The target was a bacterial DUF4911 domain-containing protein.

Target sequence: MRLAFYTMQCEKLTLKIERREISYVRNTLESYDGMALVHTIDSATALIQVYVAPGCRDMVYSILESLRREGVSIFLTAEAKN

Starting antibody Fv, numbered sequentially along each chain: VH: EVKLHQSGAELVNPGASVKISCKAPGYDIDFDRMEWVKQRPGHGLEWIGEIIVWKRKTNYNEKFKDKATFTADTSSNTAYMQLSSLTSDDSAVYYCAKILVGYWGQGTTVTVSS VL: DIELTQSPSSMYASLGERVTITCKASQDISKKLNWFQQKPGKSPKTLIYHADRLQDGVPSRFSGSGSGQDYSLIISSLEFEDMGIYYCLQYDSYPYTFGGGTKLELK

Backbone model:
């Protein structure tokens, strides 16, 4: 799956996550084949961008909610779609 | 600072309904769930229920399922709770909250006249 | 329903004192517990989430600990602004439930 093509067809979520949790969140989301790709925008400010495959929005949200329930601090930033 | 903004205080007659709004600047309402909480002296804090906006699903505390109704408008980033058939027991401060991210509204005082 | 029992229900403490407030759940809640503060006429303010994680913007003198059924909120050195009522809240199982509160007054 080519990153440039994938990111042009996907919904983008911009998340603020504690820096120490970025790898955990990336690995969790990317462990689901074809669901999402994670790009770190700025590791200093702990901003990541999640490119969500068509039809996978509910699954990604469900995983992010599960991570929050286990104590991962996740915020959807002002740049979230609409 | 207060992260959720609720509508103002209500003074209402018994048997009426009231609709409380809760605005969530920054569109968090699409991703997360909105909780509703009742607070009165002598009864502590009570969880009324929640709306999971992205699932279009509501979960009610059994105690409140015939009292409260939750809705949301994603275009205005606003959640609503309607309380029906009001009695003096419904006089309280009501909060909206996003428990998983630790956000609270400022509260809305509802007073049901005797 | 999961019952949360807070202790003490009220207390007086001096500036600089270490304060410990406890919350006991009627069953294992797997650290799905928040602590929040409420001052008279003010909105609640979350201090600790997931039992032991500090909410952003909360002073580091606040900490939480615990697991299973037993949880504590600790203020390492009490300050003037810490007066108010402290609550625990569990979100492990429906319905979500709250402790009865601990009123903290400065002496």

Nothing was tested at the bench, so all structures and effects on binding are a model's predictions.

Round 1 changed K to H at position 32 of VL, in CDR-L1, where the lysine had formed a salt bridge with target E70. Through this substitution, predicted affinity rose, and the variant became the parent sequence. H32 lay against target R69, while VH D28, D30 and F31 gained contacts with target L76, Y61 and E65, respectively. A compact ring may have suited the neighboring arginine better than another positive charge did.

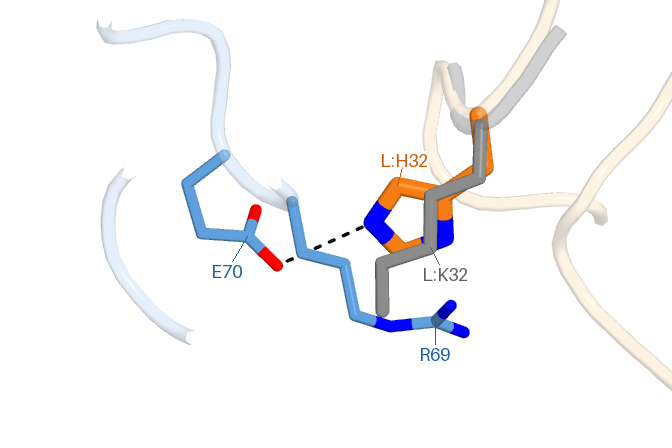
VL K to H at position 32 beside target R69 and E70, with the old side chain gray, the new one orange and target residues blue. In every panel, a dashed line is a polar contact in that particular model; the text counts only contacts that most of the models share.

Round 2 tried Y to H at position 49 of VL, a framework site resting against target G71. This was a predicted improvement and was carried forward. The histidine kept that contact and added a hydrogen bond to the G71 backbone. Glycine leaves its backbone accessible, and the shorter ring probably placed a donor within reach.

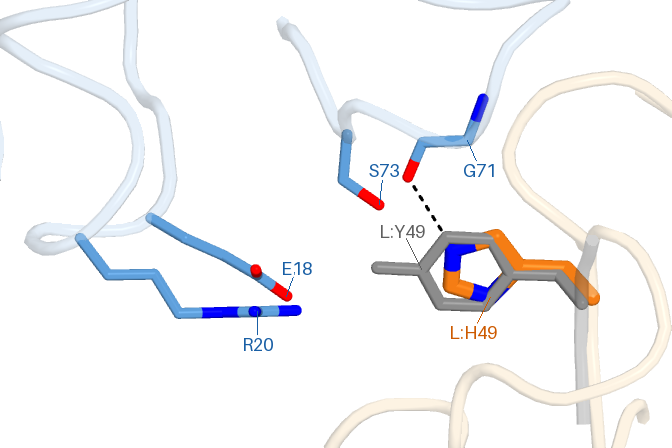
VL Y to H at position 49, with target E18, R20, G71 and S73.

In round 3, the substitution was Y to M at position 27 of VH, in CDR-H1. The tyrosine had packed against F75 on a target strand. With methionine, the modelled hold loosened, so Y27 stayed. M27 only grazed target A78, and VH D30 and F31 lost their recently gained contacts. Despite new hydrogen bonds from VL H32 and H49, the flexible chain seemed a poor replacement for a ring against F75.

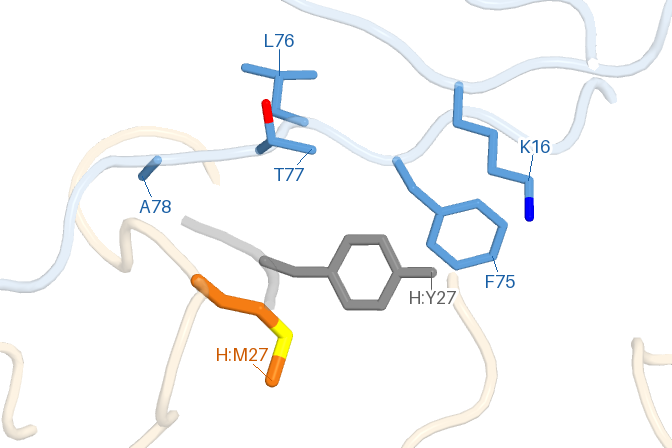
VH Y to M at position 27, with target K16, F75, L76, T77 and A78.

Round 4 changed G to K at position 102 of VH, a CDR-H3 residue with no lasting target contact. Swapping in lysine left a far weaker predicted binder, and it was dropped. K102 hydrogen-bonded to target S73, but neighboring VH V101 lost its packing on target F75, which VH V2 now touched. The short loop may have needed glycine's small size or backbone freedom.

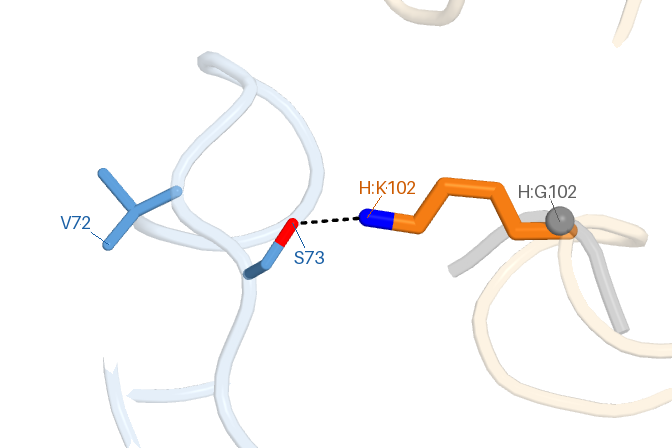
VH G to K at position 102, with target V72 and S73.

Round 5 tested D to N at position 28 of VH. This CDR-H1 aspartate had packed on target L76, shared a backbone-to-backbone hydrogen bond with it and formed a salt bridge with target K81. Following the substitution, the binder was expected to bind less tightly, and the parent sequence stood. N28 merely brushed target Y61 and L76. The salt bridge and backbone bond were gone, as were contacts from VH D30 and F31, suggesting that the loop had slipped.

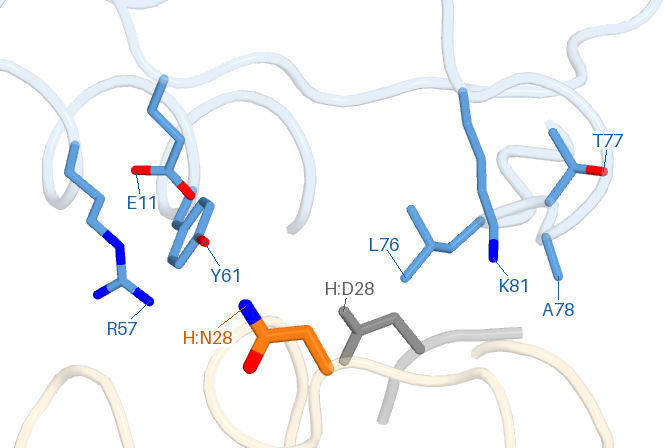
VH D to N at position 28, with target residues including Y61, L76 and K81.

The change in round 6 was Y to D at position 91 of VL, in CDR-L3, whose backbone had hydrogen-bonded to target R69. The predicted effect was a looser hold, so the tyrosine remained. D91 kept the backbone bond but formed no salt bridge with the arginine. The contacts did not explain the decline, though the ring may have supported the surrounding loops.

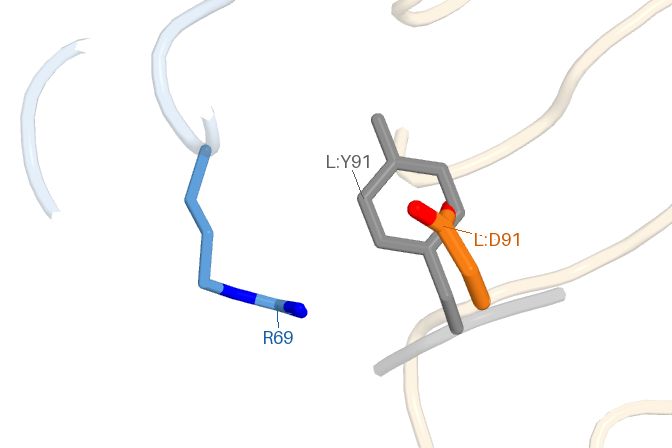
VL Y to D at position 91, with target R69.

Round 7 combined two VH substitutions, D to S at position 30 and L to Y at position 100. D30, in CDR-H1, had made a salt bridge with target R57 and a hydrogen bond with target Y61. L100, in CDR-H3, had lain against target R68 and R69. Predicted affinity rose, and both entered the parent sequence.

S30 only skimmed target Y61 and L76, whereas Y100 packed along target E65, R68 and R69 and hydrogen-bonded to R69. Tyrosine plausibly suited this charged helix by offering a broad face and a polar tip, but neither substitution was tried alone, so the credit could not be divided.

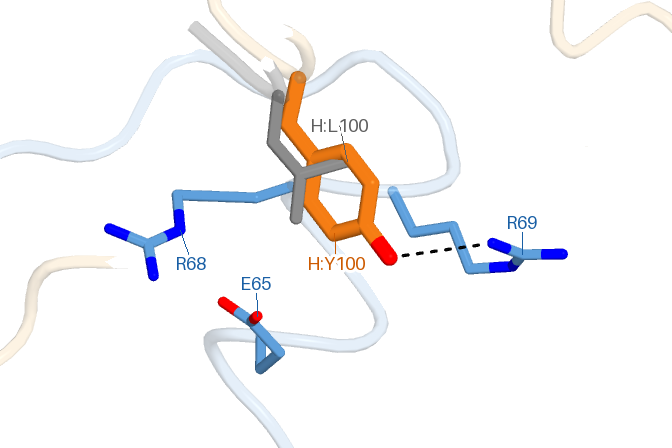
VH L to Y at position 100, with target E65, R68 and R69.

Round 8 returned to VH with D to H at position 28. In the current parent sequence, the aspartate had packing and a backbone bond with target L76. The substitution was likely a wash and was not kept. H28 preserved both contacts and also reached target A78. Together with the asparagine result, this suggested that the backbone pairing mattered more than the negative charge.

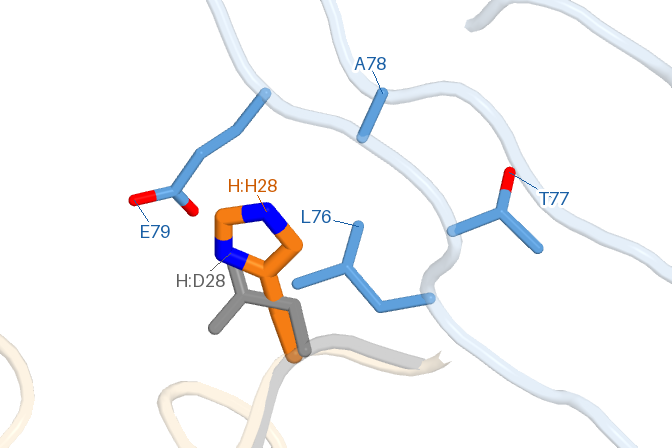
VH D to H at position 28, with target L76, T77, A78 and E79.

Round 9 tried R to K at position 53 of VL, in CDR-L2. The arginine had formed a salt bridge with target E21, packed on target G71 and hydrogen-bonded to its backbone. With lysine, the modelled hold was essentially unchanged, and R53 stayed. K53 retained only the packing, so the two polar contacts apparently added little.

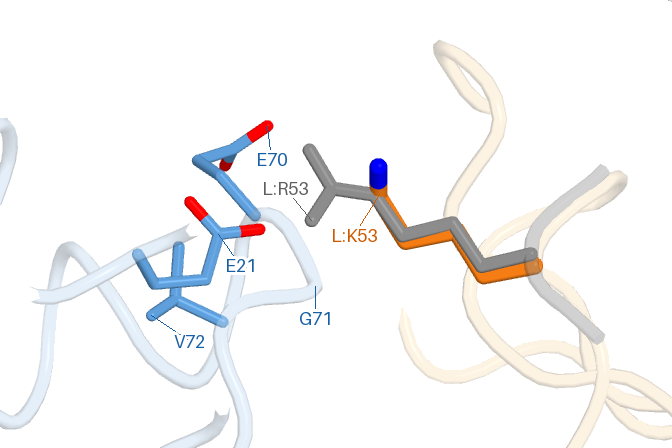
VL R to K at position 53, with target E21, E70, G71 and V72.

Round 10 changed R to S at position 33 of VH, where the CDR-H1 arginine had formed a salt bridge with target E65. Swapping in serine gave a much weaker predicted binder, which was set aside. S33 still hydrogen-bonded to E65, but VH D32 now sat near that like charge, even as it paired with target R68. VH Y100 and VL D92 also lost polar contacts with target R69. The arginine had probably balanced the acidic patch in a way that a neutral hydroxyl could not.

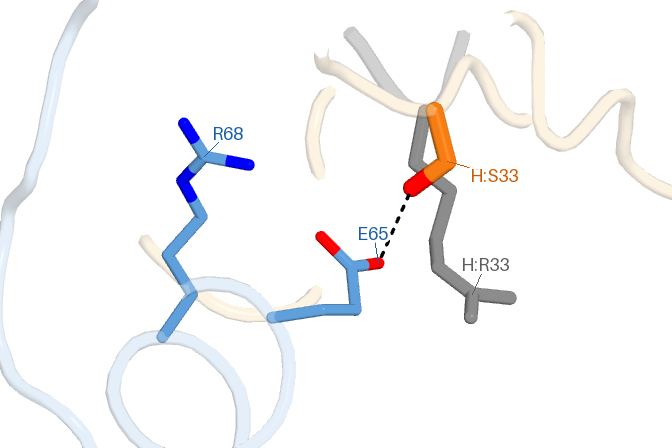
VH R to S at position 33, with target E65 and R68.

In round 11, the substitution was F to A at position 31 of VH. This CDR-H1 ring had nestled against target Y61, L64, R68 and L76, with its backbone bonded to R68. Afterward, the binder was expected to bind about as tightly as the parent sequence, which was retained. A31 still touched Y61 and L76 and kept the backbone bond. The ring's many contacts seemed to overstate its importance, although a new salt bridge from VH D32 to target R68 may have compensated.

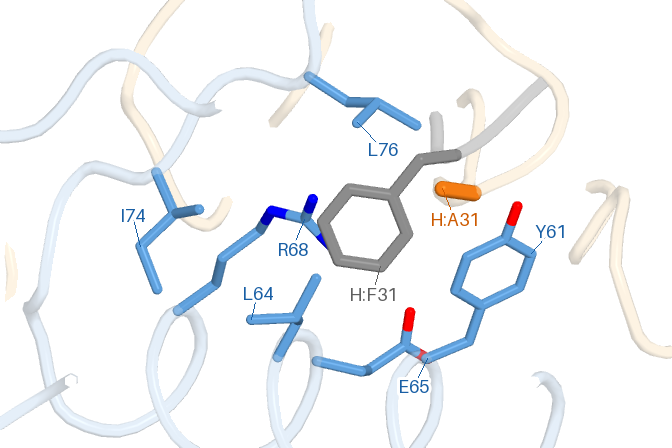
VH F to A at position 31, with target residues including Y61, L64, R68 and L76.

The change in round 12 was Y to P at position 94 of VL, a CDR-L3 site without a stable target contact. The predicted hold was neither tighter nor looser, and proline was not adopted. It too made no lasting contact, which probably explained the tolerance.

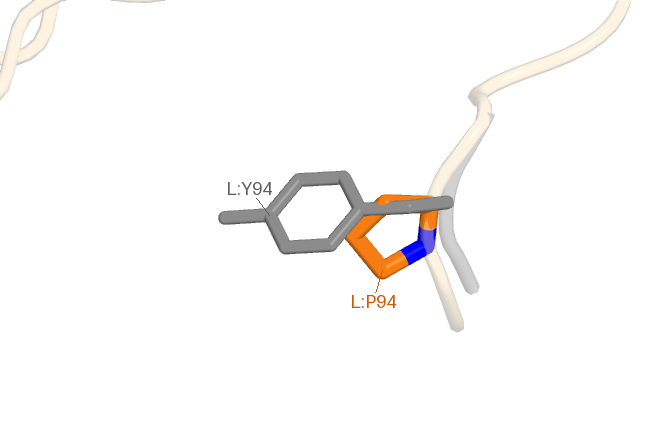
VL Y to P at position 94, with no target residue close enough to draw.

Round 13 tested L to F at position 33 of VL, in CDR-L1, where the leucine had not engaged the target. Predicted affinity held steady, and L33 remained. Phenylalanine also stayed clear of the target. VL H32 gained a hydrogen bond to target R69 while VH Y100 and VL Y91 lost theirs, apparently at little net cost.

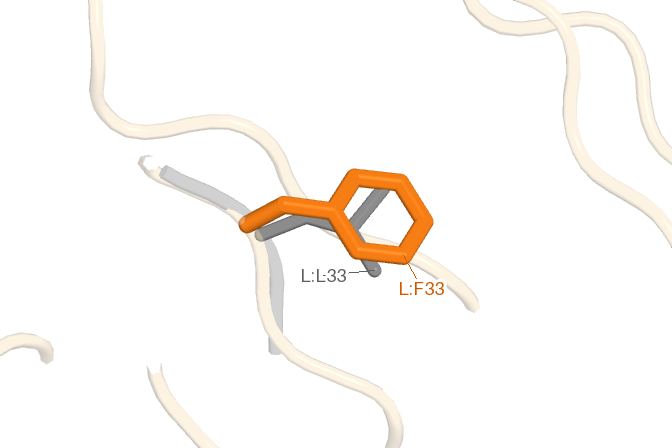
VL L to F at position 33, with no target residue close enough to draw.

Round 14 changed D to K at position 56 of VL, a CDR-L2 aspartate lying near the like charge of target E18. This was predicted to make little difference and was not carried forward. The lysine ended up near target K16, so the reversal may simply have traded one repulsion for another.

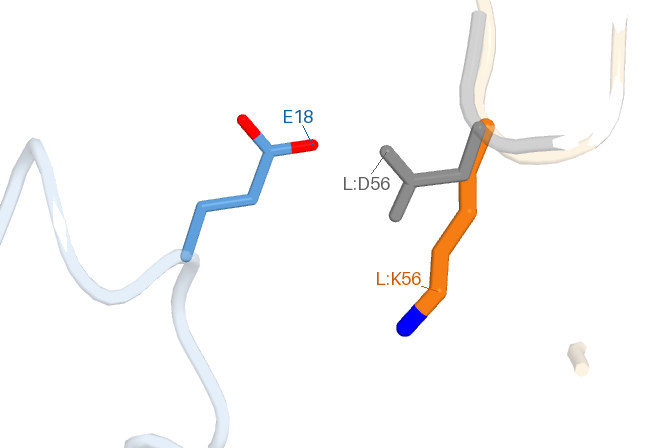
VL D to K at position 56, with target E18.

Round 15 paired two VH substitutions, R to E at position 33 and W to Y at position 54. R33 had been salt-bridged to target E65, and W54, in CDR-H2, had covered target Y61, S62 and E65. With both changes, the modelled hold loosened, and neither was kept.

E33 paired with target R68, and VH K55 took up a salt bridge with E65. Y54 packed on target D58 and Y61 and hydrogen-bonded to E65 and the S62 backbone, while VH Y100 lost its packing on E65. Losing R33 was a plausible cause, given the serine result, but the effect of Y54 could not be separated.

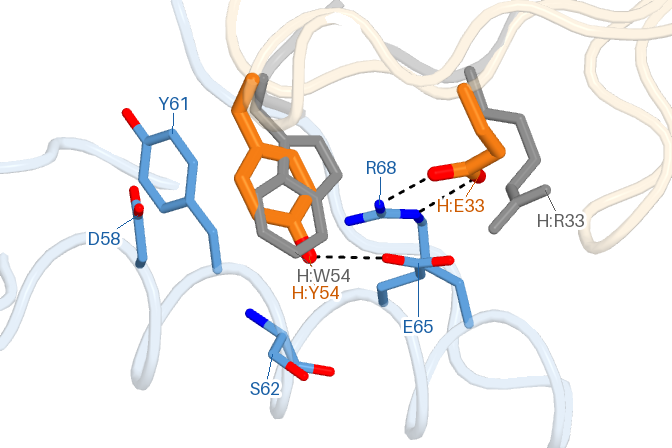
VH W to Y at position 54 and R to E at position 33, with target D58, Y61, S62, E65 and R68.

The best design overall came from round 7, with H32 and H49 in VL and S30 and Y100 in VH. It was predicted to bind far better than the starting antibody, with a confidently modelled interface.

Its sequence: VH: EVKLHQSGAELVNPGASVKISCKAPGYDISFDRMEWVKQRPGHGLEWIGEIIVWKRKTNYNEKFKDKATFTADTSSNTAYMQLSSLTSDDSAVYYCAKIYVGYWGQGTTVTVSS VL: DIELTQSPSSMYASLGERVTITCKASQDISKHLNWFQQKPGKSPKTLIHHADRLQDGVPSRFSGSGSGQDYSLIISSLEFEDMGIYYCLQYDSYPYTFGGGTKLELK

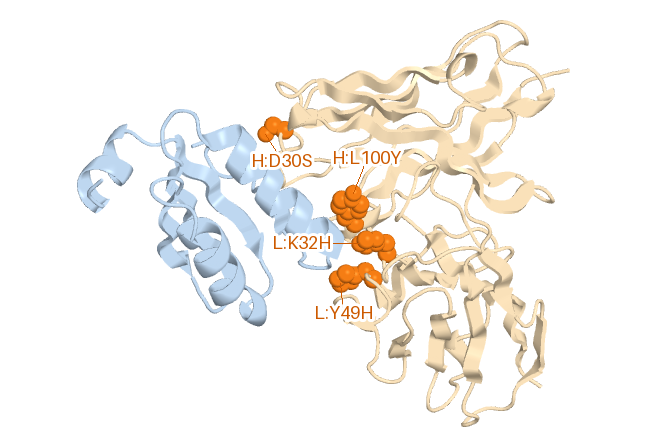
The whole final complex, with the target pale blue, the binder pale orange and side chains that differ from the start as orange spheres.

Along the target's helix, the predictions favored arginine at VH 33 facing E65, and rings around R69: histidine at VL 32, tyrosine at VL 91 and, tested only alongside VH S30, tyrosine at VH 100. At the target's G71 loop, they favored a compact hydrogen-bond donor, histidine, at VL 49. Along its strand, they favored an aromatic residue at VH 27 against F75, and aspartate or histidine at VH 28 to preserve the backbone pairing with L76.

VH 31 and VL 53, 56, 94 and 33 tolerated the substitutions tried without predicted gain. The changes to avoid were removing VH R33, replacing VH G102 with a long charged side chain, giving up the rings at VH 27 or VL 91, and putting asparagine at VH 28.